Interviewer: The target is pyridoxamine 5'-phosphate oxidase from Nocardia, with this sequence: MKKLSTISDTECRVLLRSVPVARIAYLEDGVPAIRPINFTVAGDRIVVWTVPGAHGSAVTGQTVAVQVDRIDPDSHSGWTVLITGPATAISDIDELVAAADIPRRPWVTTPHDQVIGIDIERISGLRLPPAP

The starting binder is a nanobody: QVQLVESGGGVVQAGGSLRLSCAASGSLFSYNIMAWYRQAPGNVRRLVAAIFSRSGETNYEDSVRGRFTISRDNAENTVSLQMNSLKPEDTAIYYCNVMQIIPAKGPTIDSWGQGTQVTVSS

The predicted pose of the binder on its target:
Amino acid sequence: MKKLSTISDTECRVLLRSVPVARIAYLEDGVPAIRPINFTVAGDRIVVWTVPGAHGSAVTGQTVAVQVDRIDPDSHSGWTVLITGPATAISDIDELVAAADIPRRPWVTTPHDQVIGIDIERISGLRLPPAP
Amino acid sequence: QVQLVESGGGVVQAGGSLRLSCAASGSLFSYNIMAWYRQAPGNVRRLVAAIFSRSGETNYEDSVRGRFTISRDNAENTVSLQMNSLKPEDTAIYYCNVMQIIPAKGPTIDSWGQGTQVTVSS
Repeated sequence: MKKLSTISDTECRVLLRSVPVARIAYLEDGVPAIRPINFTVAGDRIVVWTVPGAHGSAVTGQTVAVQVDRIDPDSHSGWTVLITGPATAISDIDELVAAADIPRRPWVTTPHDQVIGIDIERISGLRLPPAP
Repeated sequence: QVQLVESGGGVVQAGGSLRLSCAASGSLFSYNIMAWYRQAPGNVRRLVAAIFSRSGETNYEDSVRGRFTISRDNAENTVSLQMNSLKPEDTAIYYCNVMQIIPAKGPTIDSWGQGTQVTVSS
């Protein structure tokens, strides 16, 4: 039987920055949706420029979940980090770029796209041991 | 691939200091996180401190904040851990770690050193 161990808040925040892709879970018209996102970390926020297949307005105004992981498909070992927090539109992108390791001018495909910030209200992680 | 060699471990009295060093050899992608982990007997390996290559941002486990300082030299591809005010509970094998972030390659690549023993006697 695999033994799961918890990952400290500090290590979760380090691991969060070690991968470029996460999955966001949110309610779209009352129905759960999960979509992949590219993101960066800015202080106590996750910054997302685009949620493929959705407008940012479908995501903001609610508490969302974001999962980041790296799991070896052969050994099943790795880690997962789960973040929960409110999603809001970010109006001061220059401050976030200065605080984060992200490009200063993110691409925007439409004039109505919003940069989404997700406050890290809860963060937790699990380390997955190799399968026997 | 990247090879990591730790040095600087040893035996020290409580209240003393040690400086750990880790040299990375081989090709290291410019986006990386260098870290120190430690493993006490009977416990899982846990993060001590990390430093990001681009920003120089540092992260410390709460139990070491204010006593340990992580630093890196990007020209030499080395990471160091200055450990002050050492306590017996800091006794562990300390491991150097590099997490390479290669955006076009998929999974992040972890590299680990062999470990260096730190023993703090009371």

Where do they meet?

Designer: Mainly along a target helix carrying Thr10, Glu11, Val14, Arg17 and Ser18, with Arg70 and Asp101 nearby. The nanobody uses its framework and all three CDR loops, and its numbering here is simply sequential. Every structure and outcome we discuss is a computed prediction, not a measurement.

Interviewer: What does Ile33→Val do in the binder's CDR1?

Designer: Computed binding goes down. Ile33 lies against the target's Val14, Arg17 and Ser18, whereas the variant has no reliable pose. Valine is one carbon shorter and may fill that space less well.

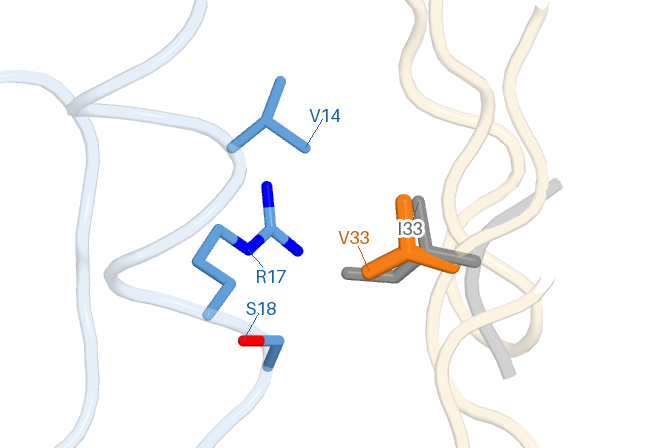
Ile33→Val beside target Val14, Arg17 and Ser18, with the old side chain gray, the new one orange and target residues blue. Dashes in these pictures mark polar contacts in a single prediction; the discussion ignores those that don't recur across predictions.

Interviewer: And Ile33→Glu with Met99→Leu in CDR3?

Designer: The calculation strongly disfavors the pair. Met99 only grazes the target's Val14, Leu15 and Ser18, and the variant cannot be placed with confidence. A charge beside Val14 could be costly, but the two changes aren't separated.

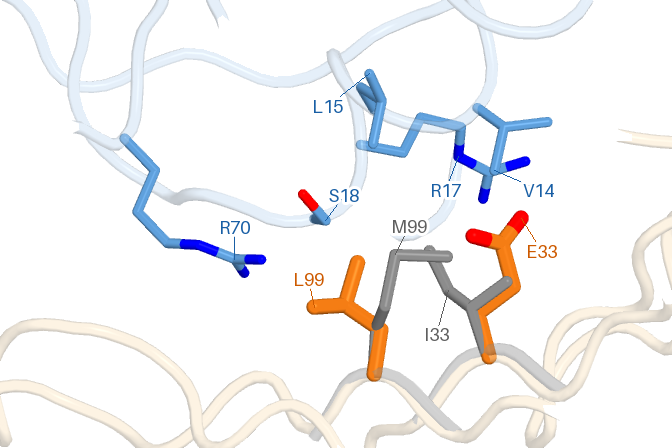
Ile33→Glu and Met99→Leu, overlaid on the earlier pose, near target Val14, Leu15 and Ser18.

Interviewer: What about Ile33→Arg alone?

Designer: It is a far poorer predicted binder, with no dependable pose. I infer that a long, positive side chain suits neither the target's nonpolar Val14 nor its positive Arg17.

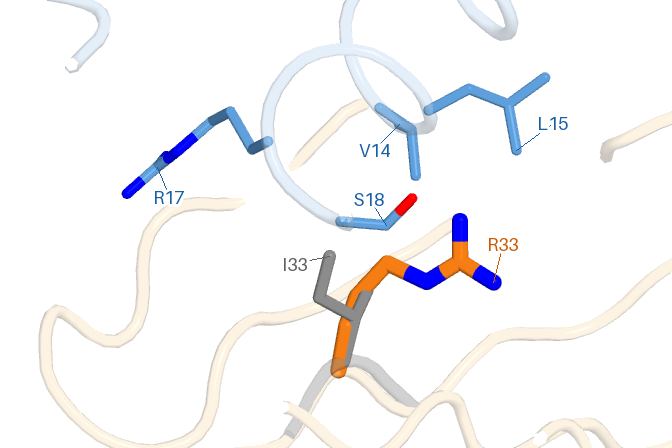
Ile33→Arg, overlaid on the earlier pose, near target Val14, Arg17 and Ser18.

Interviewer: Ile33→His with Met99→Leu?

Designer: Computed binding falls sharply, and the pose is uncertain. Histidine brings polar atoms to a spot that held only hydrocarbon, though the leucine could also be responsible.

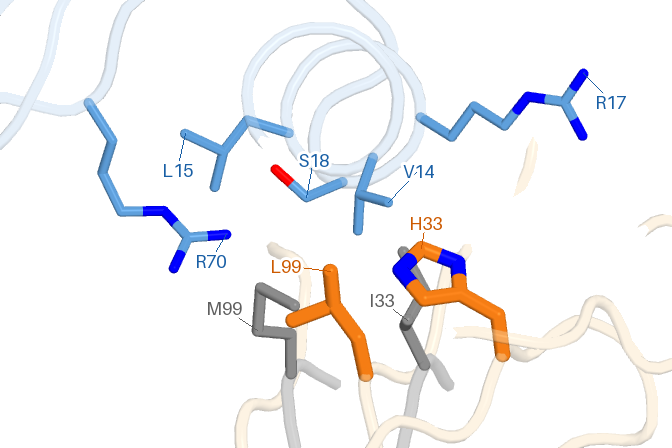
Ile33→His and Met99→Leu near target Val14, Leu15 and Ser18.

Interviewer: How do Ile33→Leu and Ile101→Leu fare?

Designer: They are computed to be unfavorable. Both isoleucines touch the target's Ser18, and without them no trustworthy pose emerges. Leucine has the same size but branches differently, so shape may matter at either position.

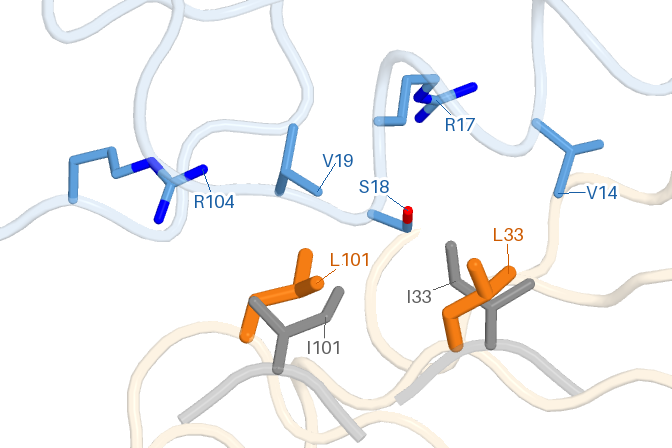
Ile33→Leu and Ile101→Leu near target Val14, Arg17 and Ser18.

Interviewer: What happens with Arg54→Lys, Met99→Phe and Asp110→Asn?

Designer: Predicted binding drops steeply, leaving no credible pose. In the incumbent, our best design so far, CDR2's Arg54 touches target Asp101, and CDR3's Asp110 forms a salt bridge with target Arg70. Neutral asparagine cannot keep that charge pairing, which is one possible cause in a combined change.

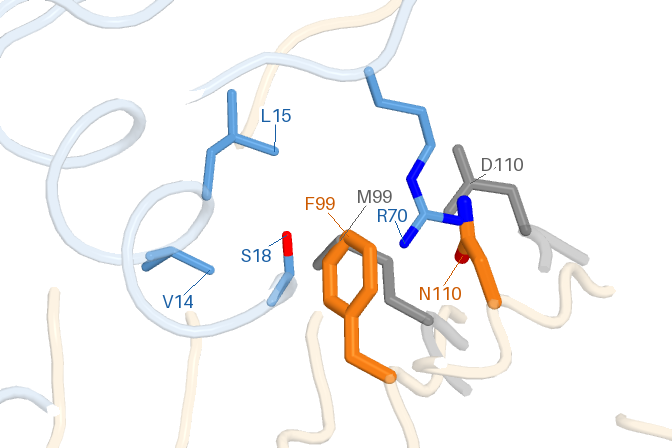
Met99→Phe and Asp110→Asn near target Leu15, Ser18 and Arg70.

Interviewer: And Pro103→Arg in CDR3?

Designer: The calculation favors it, so it becomes the incumbent. The binder's proline had no lasting contact. Arginine rests against the target's own Pro103 and hydrogen-bonds to its backbone, so its reach and its hydrogen-bond donors probably explain the gain.

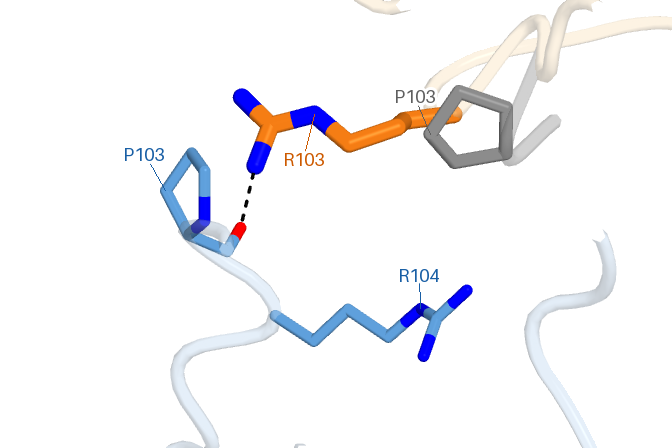
The binder's Pro103→Arg beside target Pro103 and Arg104.

Interviewer: Now Met99→Val, Ile101→Val and Pro107→Tyr, all in CDR3?

Designer: This is a better predicted binder, and all three carry forward. Position 99 gives up target Leu15 but keeps Ser18, Val101 adds target Pro20 to its Ser18 contact, and Tyr107 brushes Pro20 where proline made no steady contact. The binder's Arg103 also shifts its packing from target Pro103 to Pro20. Elsewhere, binder Tyr31 meets target Asp101, and a hydrogen bond to target Glu11 now comes from Leu47's backbone instead of Tyr37. The loop may fit better around Pro20, but no single change can take the credit.

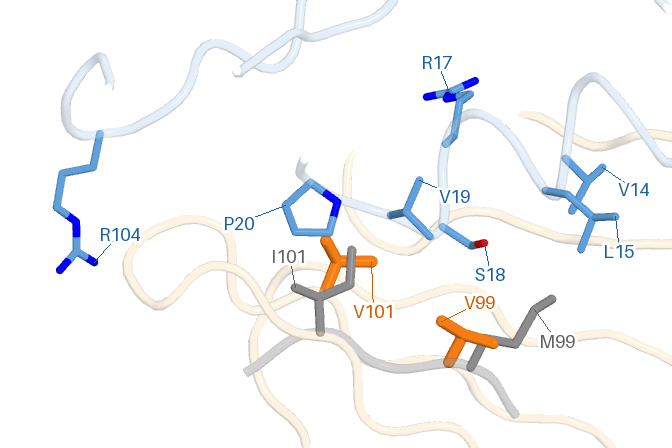
Met99→Val and Ile101→Val near target Leu15, Ser18 and Pro20.

Interviewer: What of Phe52→Leu, Gly106→Ala and Asp110→Tyr?

Designer: Computed binding declines. In CDR2, Leu52 keeps target Arg17 but loses Val14, while CDR3's Ala106 only skims target Pro20 and Val21. Tyr110 hydrogen-bonds to target Ser18 and still touches Arg70, but that salt bridge is gone, as is the one from binder Glu57 to target Arg17. The new contacts apparently don't repay the losses.

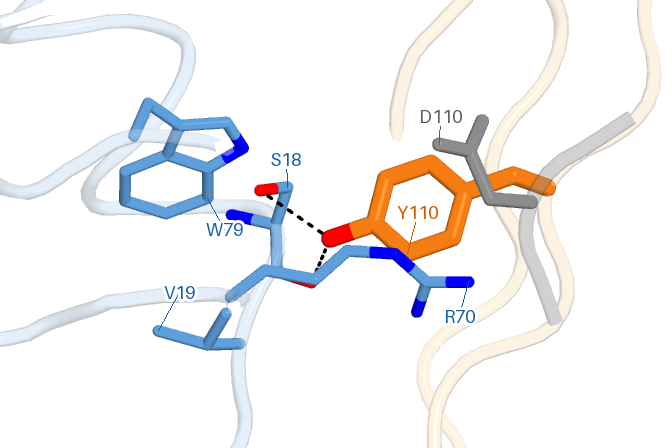
Asp110→Tyr near target Ser18 and Arg70.

Interviewer: Phe52→Leu again, with Val101→Glu and Arg103→Gly?

Designer: That set is heavily disfavored by the calculation, and its pose is unresolved. It removes the ring lying on target Val14 and Arg17, puts a charge where valine met Pro20, and deletes an arginine that by now hydrogen-bonds to the target's Phe39 backbone. Any of these could hurt.

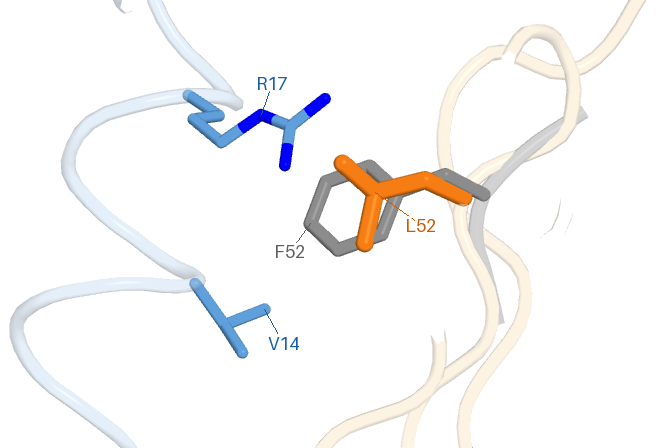
Phe52→Leu, overlaid on the earlier pose, beside target Val14 and Arg17.

Interviewer: What does Ala50→Ser do in CDR2?

Designer: It gives a poorer predicted binder. Serine still touches target Val14, as alanine did, but binder Phe52 loses its contact with that valine. A hydroxyl seems ill suited to this nonpolar spot.

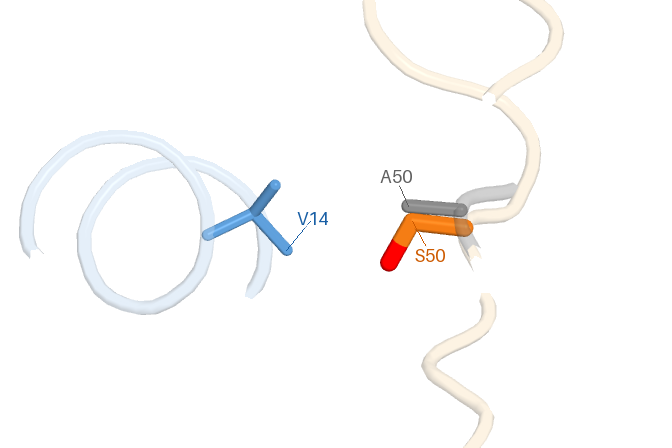
Ala50→Ser beside target Val14.

Interviewer: And Phe52→Glu, Val99→Glu and Thr108→Trp together?

Designer: They are computed to be very unfavorable, with no convincing pose. Charges replace nonpolar groups that lay against the target helix. A bulky ring also replaces Thr108, which hydrogen-bonded to the target's Ser18 backbone and touched Arg70. This round can't apportion the loss.

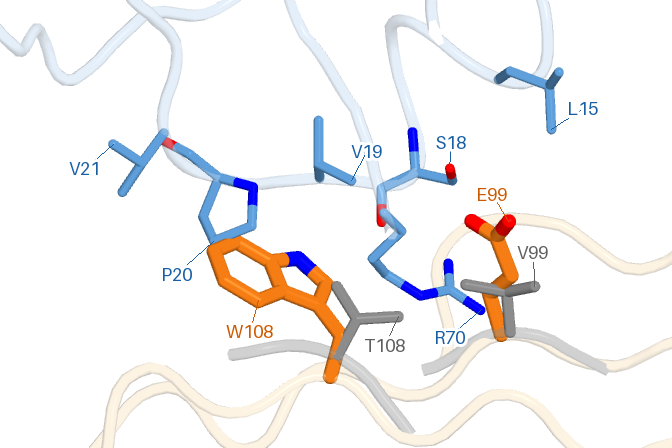
Val99→Glu and Thr108→Trp, overlaid on the earlier pose, near target Leu15, Ser18 and Arg70.

Interviewer: How about Ala50→Ile?

Designer: Computed binding goes far down, and the binder has no settled placement. Alanine already touches target Val14, so isoleucine probably crowds it. Taken with serine, this suggests a position that needs to be both small and nonpolar.

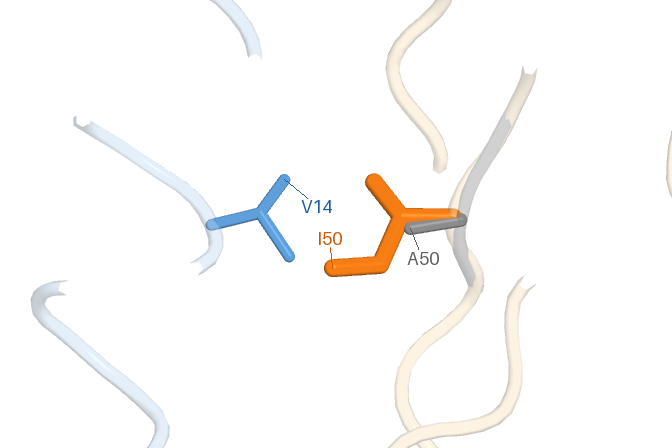
Ala50→Ile, overlaid on the earlier pose, beside target Val14.

Interviewer: Tyr31→Phe with Ile33→Phe, both in CDR1?

Designer: Predicted binding is about the same, and the incumbent stays. Position 31 loses target Asp101, while position 33 keeps Ser18 and trades Arg17 for Val14. So position 33 can hold a large nonpolar ring, at least in this pairing and on this incumbent. The contacts don't explain why the earlier valine and leucine variants did less well.

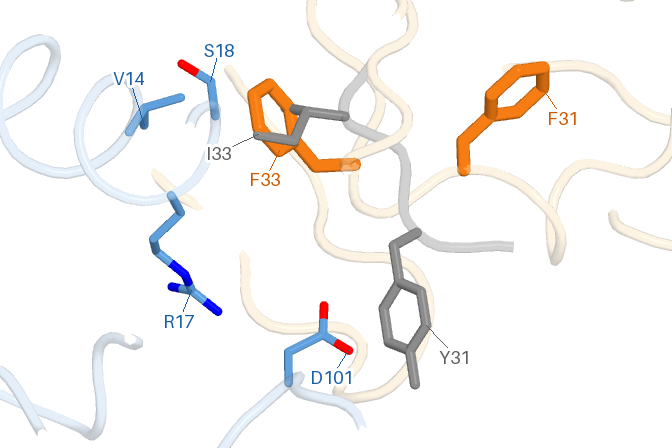
Tyr31→Phe and Ile33→Phe near target Val14, Arg17, Ser18 and Asp101.

Interviewer: What about Phe29→Ala in CDR1 with Asp110→Glu?

Designer: Computed binding goes up, making this the incumbent. Position 29 has no steady target contact before or after. Glu110 keeps the salt bridge to target Arg70, without aspartate's packing. Binder Arg45 gains a backbone hydrogen bond to target Arg127, while Tyr31 leaves target Asp101. The longer acid may allow a better seating, but the contacts don't settle which change helps.

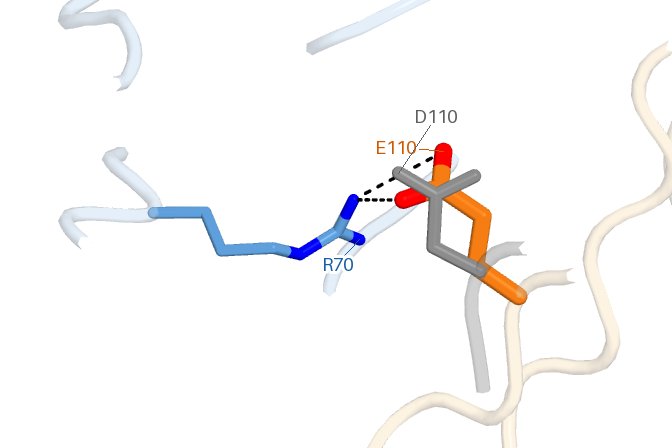
Asp110→Glu beside target Arg70.

Interviewer: And Val101→Met?

Designer: The calculation sees essentially no difference, so valine stays. Methionine keeps target Ser18 and Pro20 and adds Val19. This position seems to tolerate a longer nonpolar chain without profiting from it.

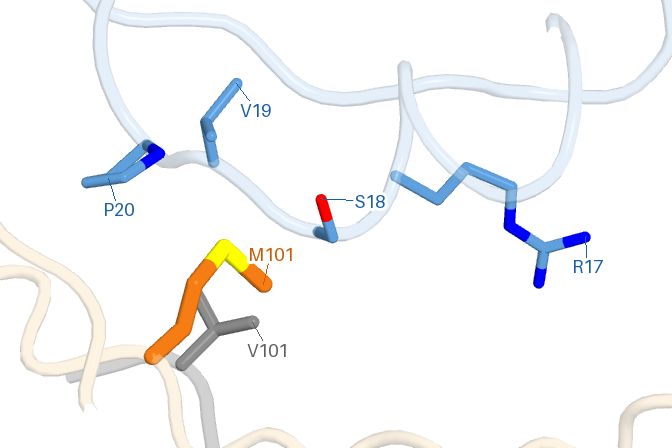
Val101→Met near target Ser18, Val19 and Pro20.

Interviewer: Which design comes out best?

Designer: The one carrying Phe29→Ala, Met99→Val, Ile101→Val, Pro103→Arg, Pro107→Tyr and Asp110→Glu. It is a far better predicted binder than the start, with a confidently modelled interface.

Its sequence is: QVQLVESGGGVVQAGGSLRLSCAASGSLASYNIMAWYRQAPGNVRRLVAAIFSRSGETNYEDSVRGRFTISRDNAENTVSLQMNSLKPEDTAIYYCNVVQVIRAKGYTIESWGQGTQVTVSS

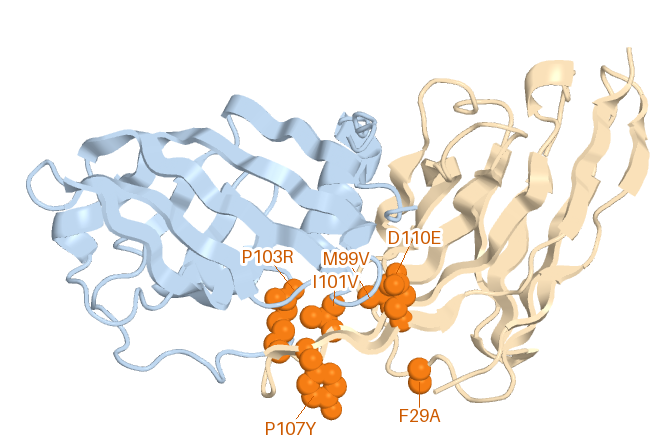
The whole final complex, with the target pale blue, the binder pale orange and side chains that differ from the start as orange spheres.

Interviewer: So what does this target want from a binder?

Designer: The predictions favor nonpolar cover for its helix around Val14, Arg17 and Ser18. On the binder, that means a small alanine at 50, isoleucine or possibly phenylalanine at 33, and valine or methionine at 101, reaching target Pro20. Phe52 and Val99 complete that surface, though they are varied only in combinations.

Around it, the favored design uses polar partners. Binder Glu57 pairs with target Arg17, Glu110 with target Arg70, and Arg54 with target Asp101, while Arg103 and Thr108 hydrogen-bond to the target's backbone. The framework contributes too, with Tyr37 and Leu47 against target Glu11.

The predictions argue against bulk or a hydroxyl at binder position 50, and against valine or charge at 33. Less certainly, since the evidence comes from combined changes, they also disfavor acids at 52, 99 or 101 and losing the acid at 110.